Biochemist: A histidine sits at the edge of this site, of the kind HPt domains use to relay a phosphoryl group. The target is an HPt domain-containing protein from Opitutae, possibly just one domain of it: MSSLDIEHVETVVESQVKELLDQPGGEATLYHRLHGIFISEGPDLIGELRRLLPEGERSEIHDMFHNIKGSSAAMGAKRINELAAYAVQVCREDGDLEQLTELPDRIEAEYSQYDSETQRFL

The starting design is a 91-residue minibinder: MTPAEKRRYRRKIIEHLGVVKKALREAKDPEIRKRFRFLIKVLEKTRAGLRAGDDDAVEFYFALFLLTVKAYAQAFPKNPYIREIHRVVFQ

Co-folded model of the target and the binder:
């Protein structure tokens, strides 16, 4: 699947992170707080995807990936965003959902890589 | 984005702008007021994306709005304006 080849895609869109670093966010930067939420919610989203993919409704699966697509875009998590966008496209075009089987594991790994590569902004 | 999806976003944007603008009018703390102005700016960018037919912008800014409300609720868990915004947004 050529759409799943993201090795040349940047993990972090730094310009997006820097915009969030410049915004008010209590004692910590806004980015710091959003990062915590984004990373802590990842396992729950992945778990729900694993539950939904075998027998869930296409619309529910679409909505989960659409949530991931939006949040990853906002956080500058480019690889996650591209994987989620592919899944959204498969759902919208009535594609075979078996094409999405490996995405929960791949997206989970990319959450970990994003977390590692963004530590320098915290 | 389907016409039904666009109508849902527009309704949510109107509702969320209403509660945040009310909070901005009533809050006294300058730091809290700055946070409400940022939320309004993000929702206005969401609405601009919707008007422009820019689905990616809508998805981006609405997700940013939702995440930011969660962040502010964590930072200011007892602030009554932030609690009300969170309640309306995440009913």
């Amino acid at each position: 699947m050529s759409s799943l080849d993201i090795e040349h895609v940047e993990t972090v869109v730094e310009s997006q992170v820097k915009e969030l670093l410049d915004q008010p966010g209590g004692e910590a930067t806004l980015y710091h707080r959003l990062h915590g939420i984004f990373i802590s919610e990842g396992p729950d989203l992945i778990g729900e995807l694993r539950r939904l993919l075998p027998e869930g409704e296409r619309s529910e699966i679409h909505d989960m990936f659409h949530n991931i697509k939006g949040s990853s875009a906002a956080m500058g998590a480019k690889r996650i965003n591209e994987l989620a966008a592919y899944a959204v496209q498969v759902c919208r075009e009535d594609g075979d959902l078996e094409q999405l089987t490996e995405l929960p594991d791949r997206i989970e790994a990319e959450y970990s890589q994003y977390d590692s590569e963004t530590q320098r902004f915290l | 984005m389907t016409p039904a999806e666009k109508r849902r976003y527009r309704r949510k944007i109107i509702e969320h702008l209403g509660v945040v603008k009310k909070a901005l009018r009533e809050a006294k703390d300058p730091e809290i007021r700055k946070r409400f102005r940022f939320l309004i700016k993000v929702l206005e960018k969401t609405r601009a994306g919707l008007r422009a037919g820019d689905d990616d912008a809508v998805e981006f800014y609405f997700a940013l709005f939702l995440l930011t409300v969660k962040a502010y609720a964590q930072a200011f868990p007892k602030n009554p304006y932030i609690r009300e915004i969170h309640r309306v947004v995440f009913q």

How do they meet?

Structural biologist: The binder's third helix lies across the target's helices near that histidine, His66, while its second helix reaches the target loop around Pro24. Every structure and outcome here is a computed estimate, not a measurement.

Biochemist: Binder Ala71, in helix 3, rests against target Arg33. Is Ala71Asn a help, a hindrance or neither?

Structural biologist: A large hindrance, by prediction. The mutant has no reliable pose, so its contacts are unknown. The spot may be too tight for more than a methyl group.

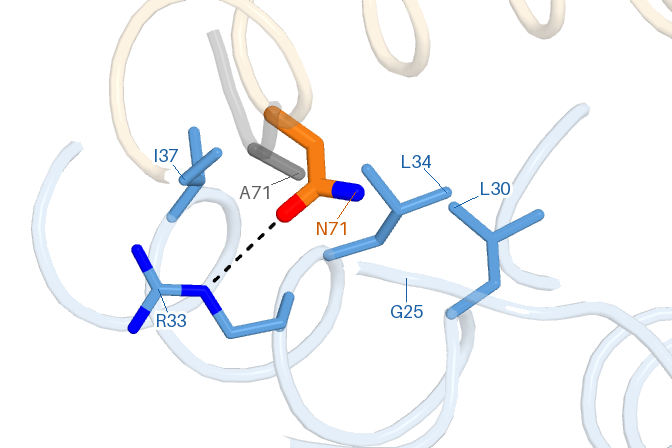
Ala71Asn near target Leu30, Arg33 and Leu34, with the old side chain gray, the new one orange and target residues blue. Each close-up shows one of several predicted models, with close polar atoms joined by dashes; the text goes by what most predictions agree on, which may be fewer bonds.

Biochemist: Thr68, on the same helix, touches target Leu30. True or false: Thr68Asp weakens binding.

Structural biologist: True, it is predicted to weaken. Again the placement is uncertain, but a carboxylate against leucine would probably shed water without finding a partner.

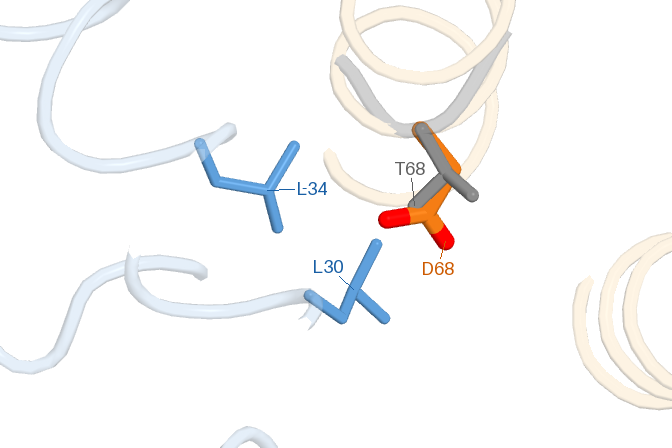
Thr68Asp near target Leu30 and Leu34.

Biochemist: Binder Tyr72 only grazes target Pro24 and Leu30. If the current lead acquires Tyr72Lys, which way does binding move?

Structural biologist: Probably nowhere; the prediction stays about flat. Lysine brushes target Gly26 and Leu30, while binder Thr68 and Ala75 lose their packing. The ring seems to contribute little here, and we keep the starting design.

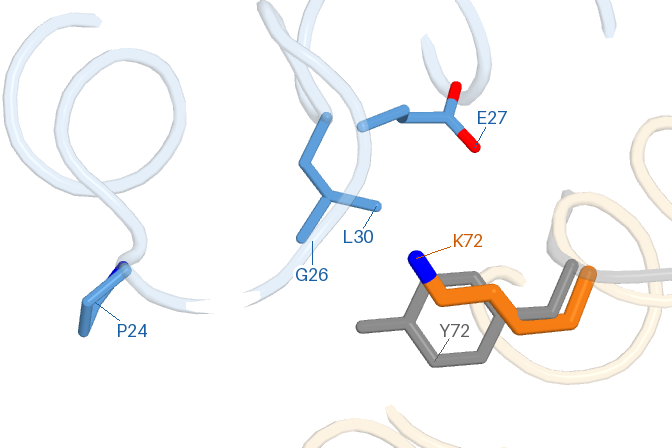
Tyr72Lys near target Pro24, Gly26 and Leu30.

Biochemist: Phe60, early in helix 3, lies against target Gln16, Ala73 and Ala74. Would I regret ordering Phe60Ala?

Structural biologist: No, predicted binding improves greatly, and this becomes the current lead. Alanine touches only Ala73. Lost contacts hardly explain a gain, but perhaps the ring keeps the helix from settling onto the target.

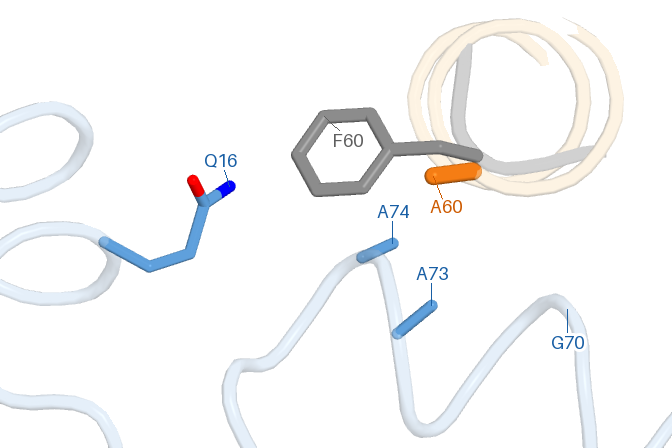
Phe60Ala near target Gln16, Ala73 and Ala74.

Biochemist: Binder Leu67, mid-helix, nestles against target Ser71 and Met75. Leu67Thr would impair recognition. True?

Structural biologist: True, and severely, in the model. Threonine touches target Leu34 instead, and a new salt bridge from binder Lys45 to target Glu19 fails to compensate. A short, partly polar side chain probably underfills this greasy patch.

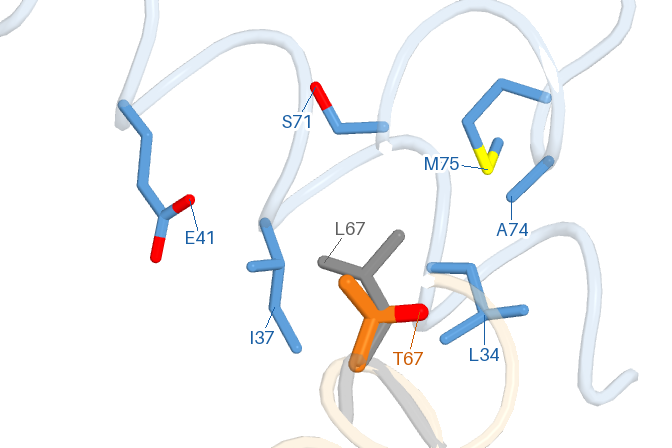
Leu67Thr near target Leu34, Ser71 and Met75.

Biochemist: Binder Glu59 packs against and hydrogen-bonds to target His66, and forms a salt bridge with Lys69. Your verdict on Glu59His?

Structural biologist: A major predicted hindrance. Histidine keeps the His66 contacts, but the salt bridge goes, and binder Ala60 leaves target Ala73. That suggests the negative charge matters beyond hydrogen bonding alone.

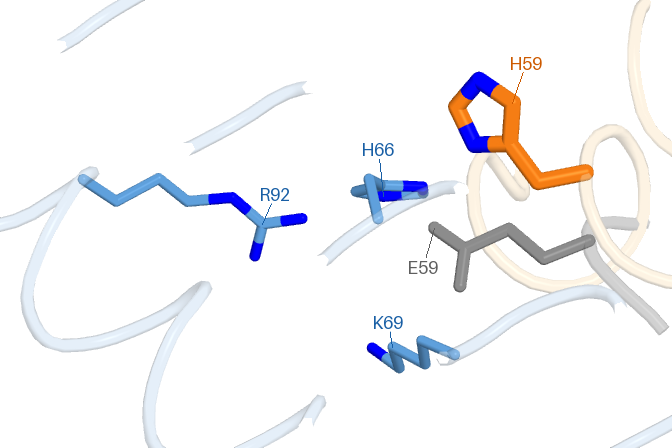
Glu59His near target His66, Lys69 and Arg92.

Biochemist: One turn along, binder Ala63 sits on target Gly70. True or false: Ala63Phe makes a weaker binder.

Structural biologist: False, it is predicted to be stronger, and joins Phe60Ala in the current lead. The ring spreads over target His66, Asn67, Gly70 and Ser71. Binder Glu59 gains packing against Lys69 and Gly70, and binder Lys45 pairs with target Glu19. Glycine has no side chain, so it likely leaves a shallow hollow that a flat ring can cover.

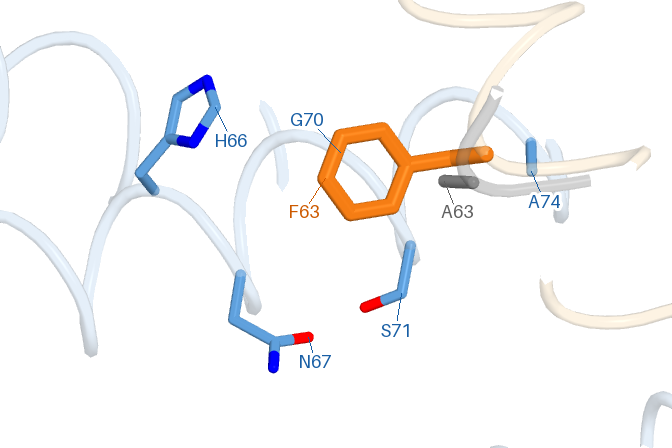
Ala63Phe near target His66, Asn67, Gly70 and Ser71.

Biochemist: Binder Ala71 now makes a backbone hydrogen bond with target Arg33. Where would Ala71Tyr take binding?

Structural biologist: Downward, the model says. Tyrosine hydrogen-bonds to the backbone of target Gly25 and packs against Gly25, Leu30 and Arg33, while binder Leu67 gains target Leu34. But binder Arg35, Thr68 and Ala75 all lose packing. As with asparagine, the likely trouble is too little room.

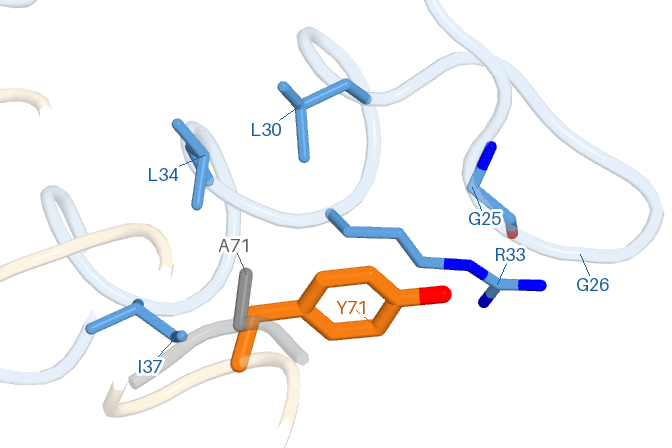
Ala71Tyr near target Gly25, Leu30 and Arg33.

Biochemist: Ala75, at the end of helix 3, also leans on target Arg33. Is Ala75Gln an order I'd regret?

Structural biologist: Probably; computed binding gets worse. Glutamine keeps Arg33 and adds a hydrogen bond to the target's Gly25 backbone, so the contacts don't explain it. Immobilizing a flexible side chain may cost more than that bond returns.

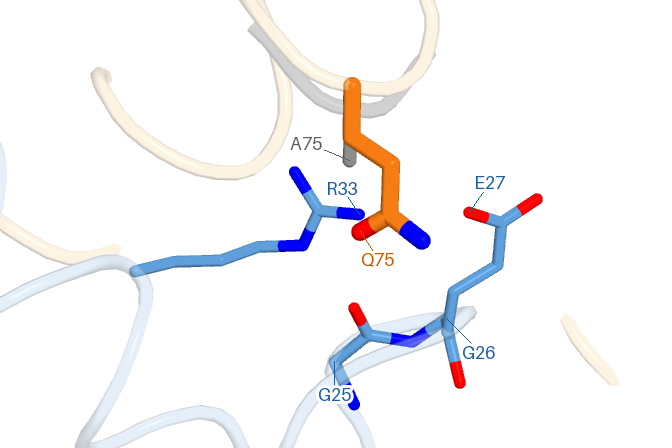
Ala75Gln near target Gly25 and Arg33.

Biochemist: Val58, in helix 3, has no lasting contact with the target. Val58Leu would impair recognition. True?

Structural biologist: True, as predicted. Leucine makes no stable contact either, so any cause is probably indirect, perhaps in the binder's own packing.

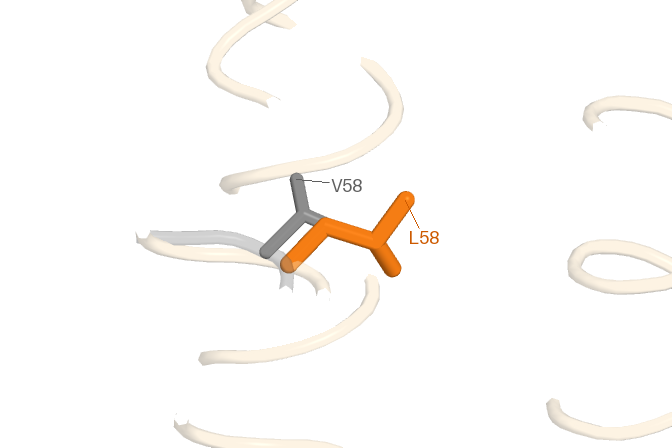
Val58Leu, with no target residue close enough to draw.

Biochemist: In helix 2, Phe38 packs against target Gln23 and Leu30. Is Phe38Arg a help, a hindrance or neither?

Structural biologist: A hindrance, in the prediction. Arginine hydrogen-bonds to Gln23 and still touches Leu30. Binder Arg35 trades its packing on target Pro24 for a salt bridge with Glu27, and binder Lys45 loses target Glu19. The new polar contacts seem a poor substitute for a ring against leucine.

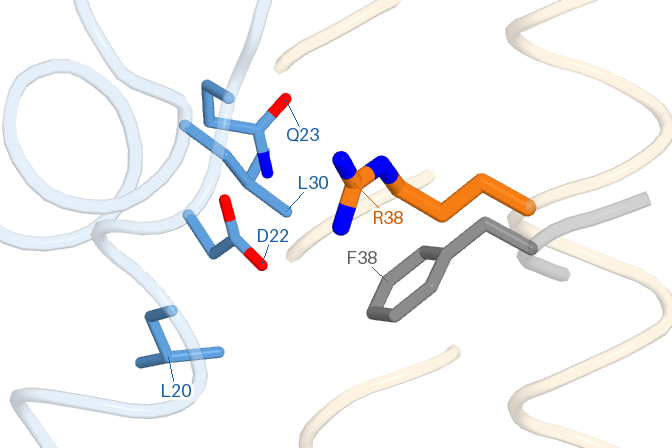
Phe38Arg near target Gln23 and Leu30.

Biochemist: Lys41, also in helix 2, makes no consistent target contact. True or false: Lys41Ser weakens binding.

Structural biologist: True, modelled binding weakens. Serine doesn't engage the target either, leaving no explanation in the contacts. It is a poorer helix former, though, and removes a positive charge.

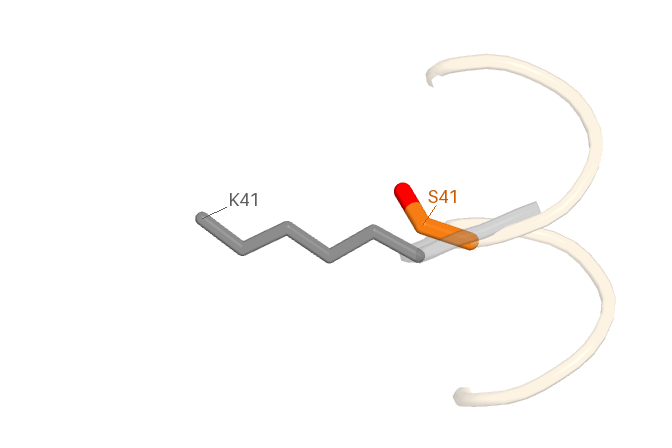
Lys41Ser, with no target residue close enough to draw.

Biochemist: Val88, in helix 4, has no regular partner on the target. Suppose the current lead takes on Val88Ile: which direction?

Structural biologist: Downward, by prediction. Isoleucine also stays off the target, so the interface offers no reason. The extra carbon might disturb the binder's fold.

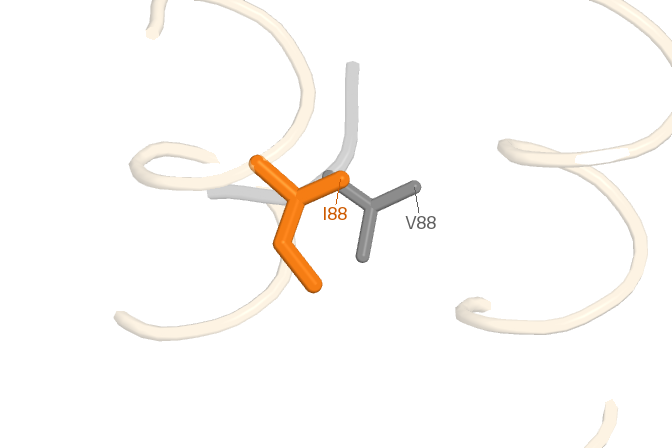
Val88Ile, with no target residue close enough to draw.

Biochemist: Arg35, in helix 2, lies against target Pro24. Would I regret Arg35Glu?

Structural biologist: Probably; binding is expected to worsen. Glutamate still touches Pro24, so contacts alone don't account for it. A negative charge may be unwelcome near a target loop carrying Asp22 and Glu27.

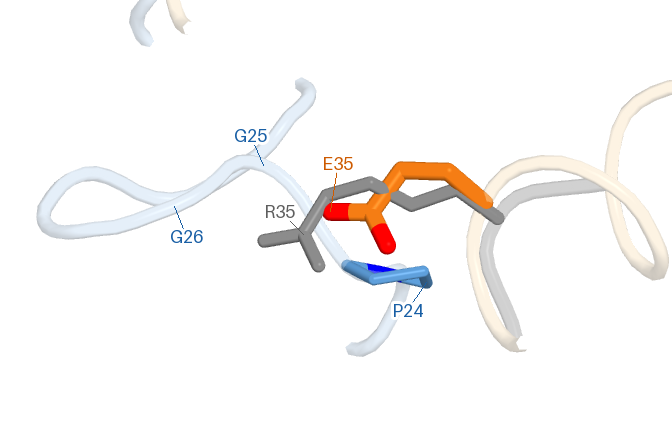
Arg35Glu near target Pro24, Gly25 and Gly26.

Biochemist: Glu5, in helix 1, forms a salt bridge with target Arg92. Glu5Asp would impair recognition. True?

Structural biologist: True, with a large predicted loss. Aspartate holds no stable contact. It has the same charge but is one methylene shorter, apparently too short to reach Arg92.

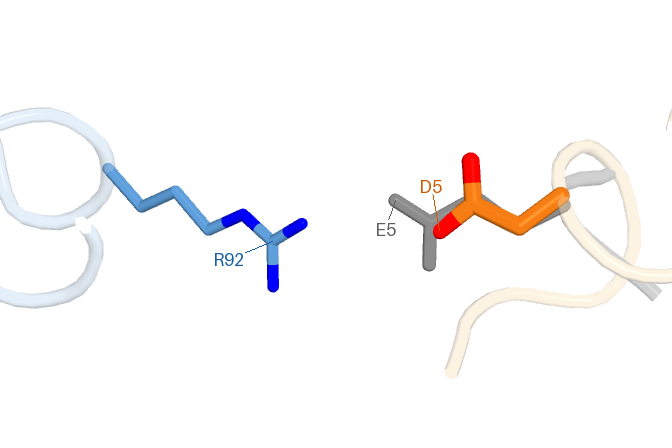
Glu5Asp near target Arg92.

Biochemist: Lys70, in helix 3, lies along target Ile37 and pairs with Glu41. What is your verdict on Lys70Leu?

Structural biologist: A serious hindrance, as computed. Leucine loses the salt bridge and only skims Ile37. Lysine probably does two jobs, covering isoleucine with its carbon chain and meeting glutamate with its charged tip.

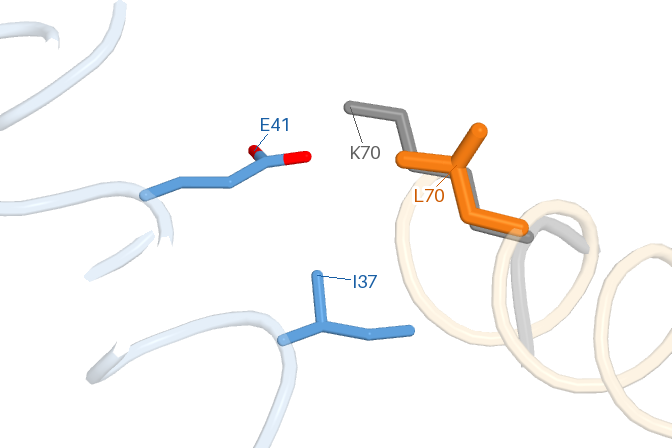
Lys70Leu near target Ile37 and Glu41.

Biochemist: Back to binder Arg35, on target Pro24. True or false: Arg35Ser gives a weaker binder.

Structural biologist: True, much weaker in the model. Serine loses hold of Pro24, binder Glu5 loses target Arg92, and binder Lys70 comes off target Ile37. A side chain this short may let the whole binder shift.

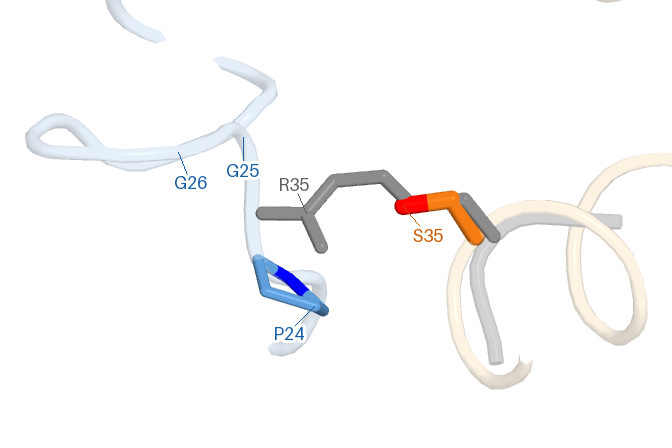
Arg35Ser near target Pro24, Gly25 and Gly26.

Biochemist: Phe76, in the loop after helix 3, rests on target Gly26. With Phe76Asn, where does binding go?

Structural biologist: Steeply down, the prediction says. Asparagine finds no lasting contact, and binder Arg35 slips off target Pro24. The broad ring probably helps seat the target loop in a way a small amide cannot.

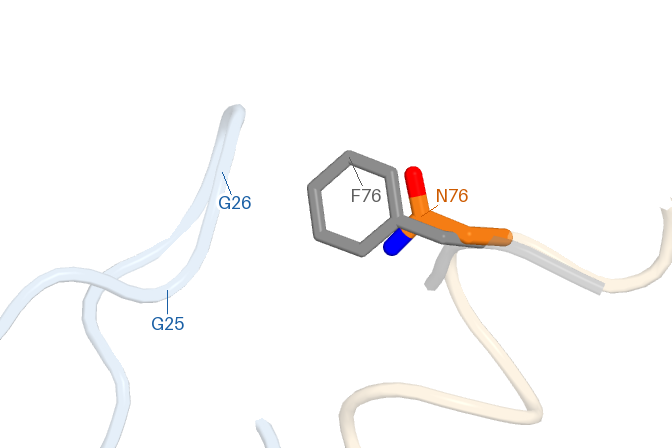
Phe76Asn near target Gly25 and Gly26.

Biochemist: Binder Arg35 still packs against target Pro24 in the current lead. Would I regret ordering Arg35Leu?

Structural biologist: Not really; predicted binding is about the same, and the current lead stays. Leucine keeps Pro24 and binder Phe38 now touches it too, though binder Lys45 loses target Glu19. Alongside glutamate and serine, this suggests the position needs enough carbon to cover proline and no negative charge, while a positive charge is optional.

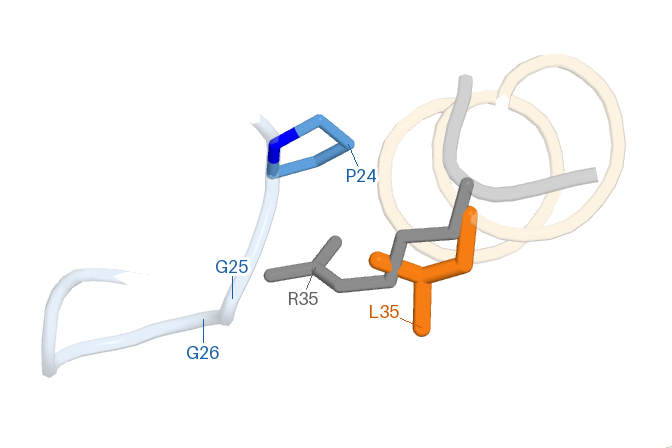
Arg35Leu near target Pro24, Gly25 and Gly26.

Biochemist: Which design comes out best overall?

Structural biologist: The one carrying Phe60Ala+Ala63Phe, predicted to bind far better than the start, with a confidently modelled interface: MTPAEKRRYRRKIIEHLGVVKKALREAKDPEIRKRFRFLIKVLEKTRAGLRAGDDDAVEAYFFLFLLTVKAYAQAFPKNPYIREIHRVVFQ

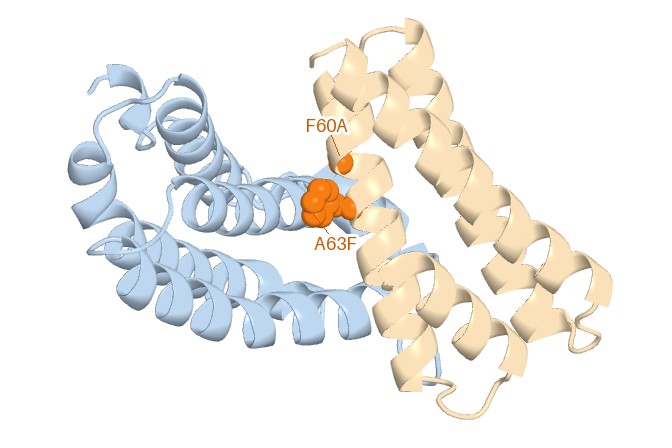
The final complex, with the target pale blue, the binder pale orange and the side chains changed by Phe60Ala+Ala63Phe as orange spheres.

Biochemist: So what does this target want from a binder?

Structural biologist: The predictions favor a helix 3 with its bulk carefully placed: alanine at binder position 60 against target Ala73, an aromatic ring at 63 over target Gly70, and leucine at 67 against target Ser71 and Met75. Binder positions 71 and 75, facing target Arg33, do best as alanine among the residues tried.

Around that core, they favor charges with enough reach: binder Glu5 to target Arg92, binder Glu59 to target Lys69, and binder Lys70 to target Glu41. The target loop from Gln23 to Gly26 appears to want nonpolar cover, from binder Phe38, Phe76 and an arginine or leucine at 35.

They argue against acids at binder positions 35 and 68, small polar residues at 35, 67 and 76, and enlarging the alanines by target Arg33, even for an extra hydrogen bond. Binder Lys41, Val58 and Val88 are also best kept, since swaps there lower predicted binding without any steady contact with the target.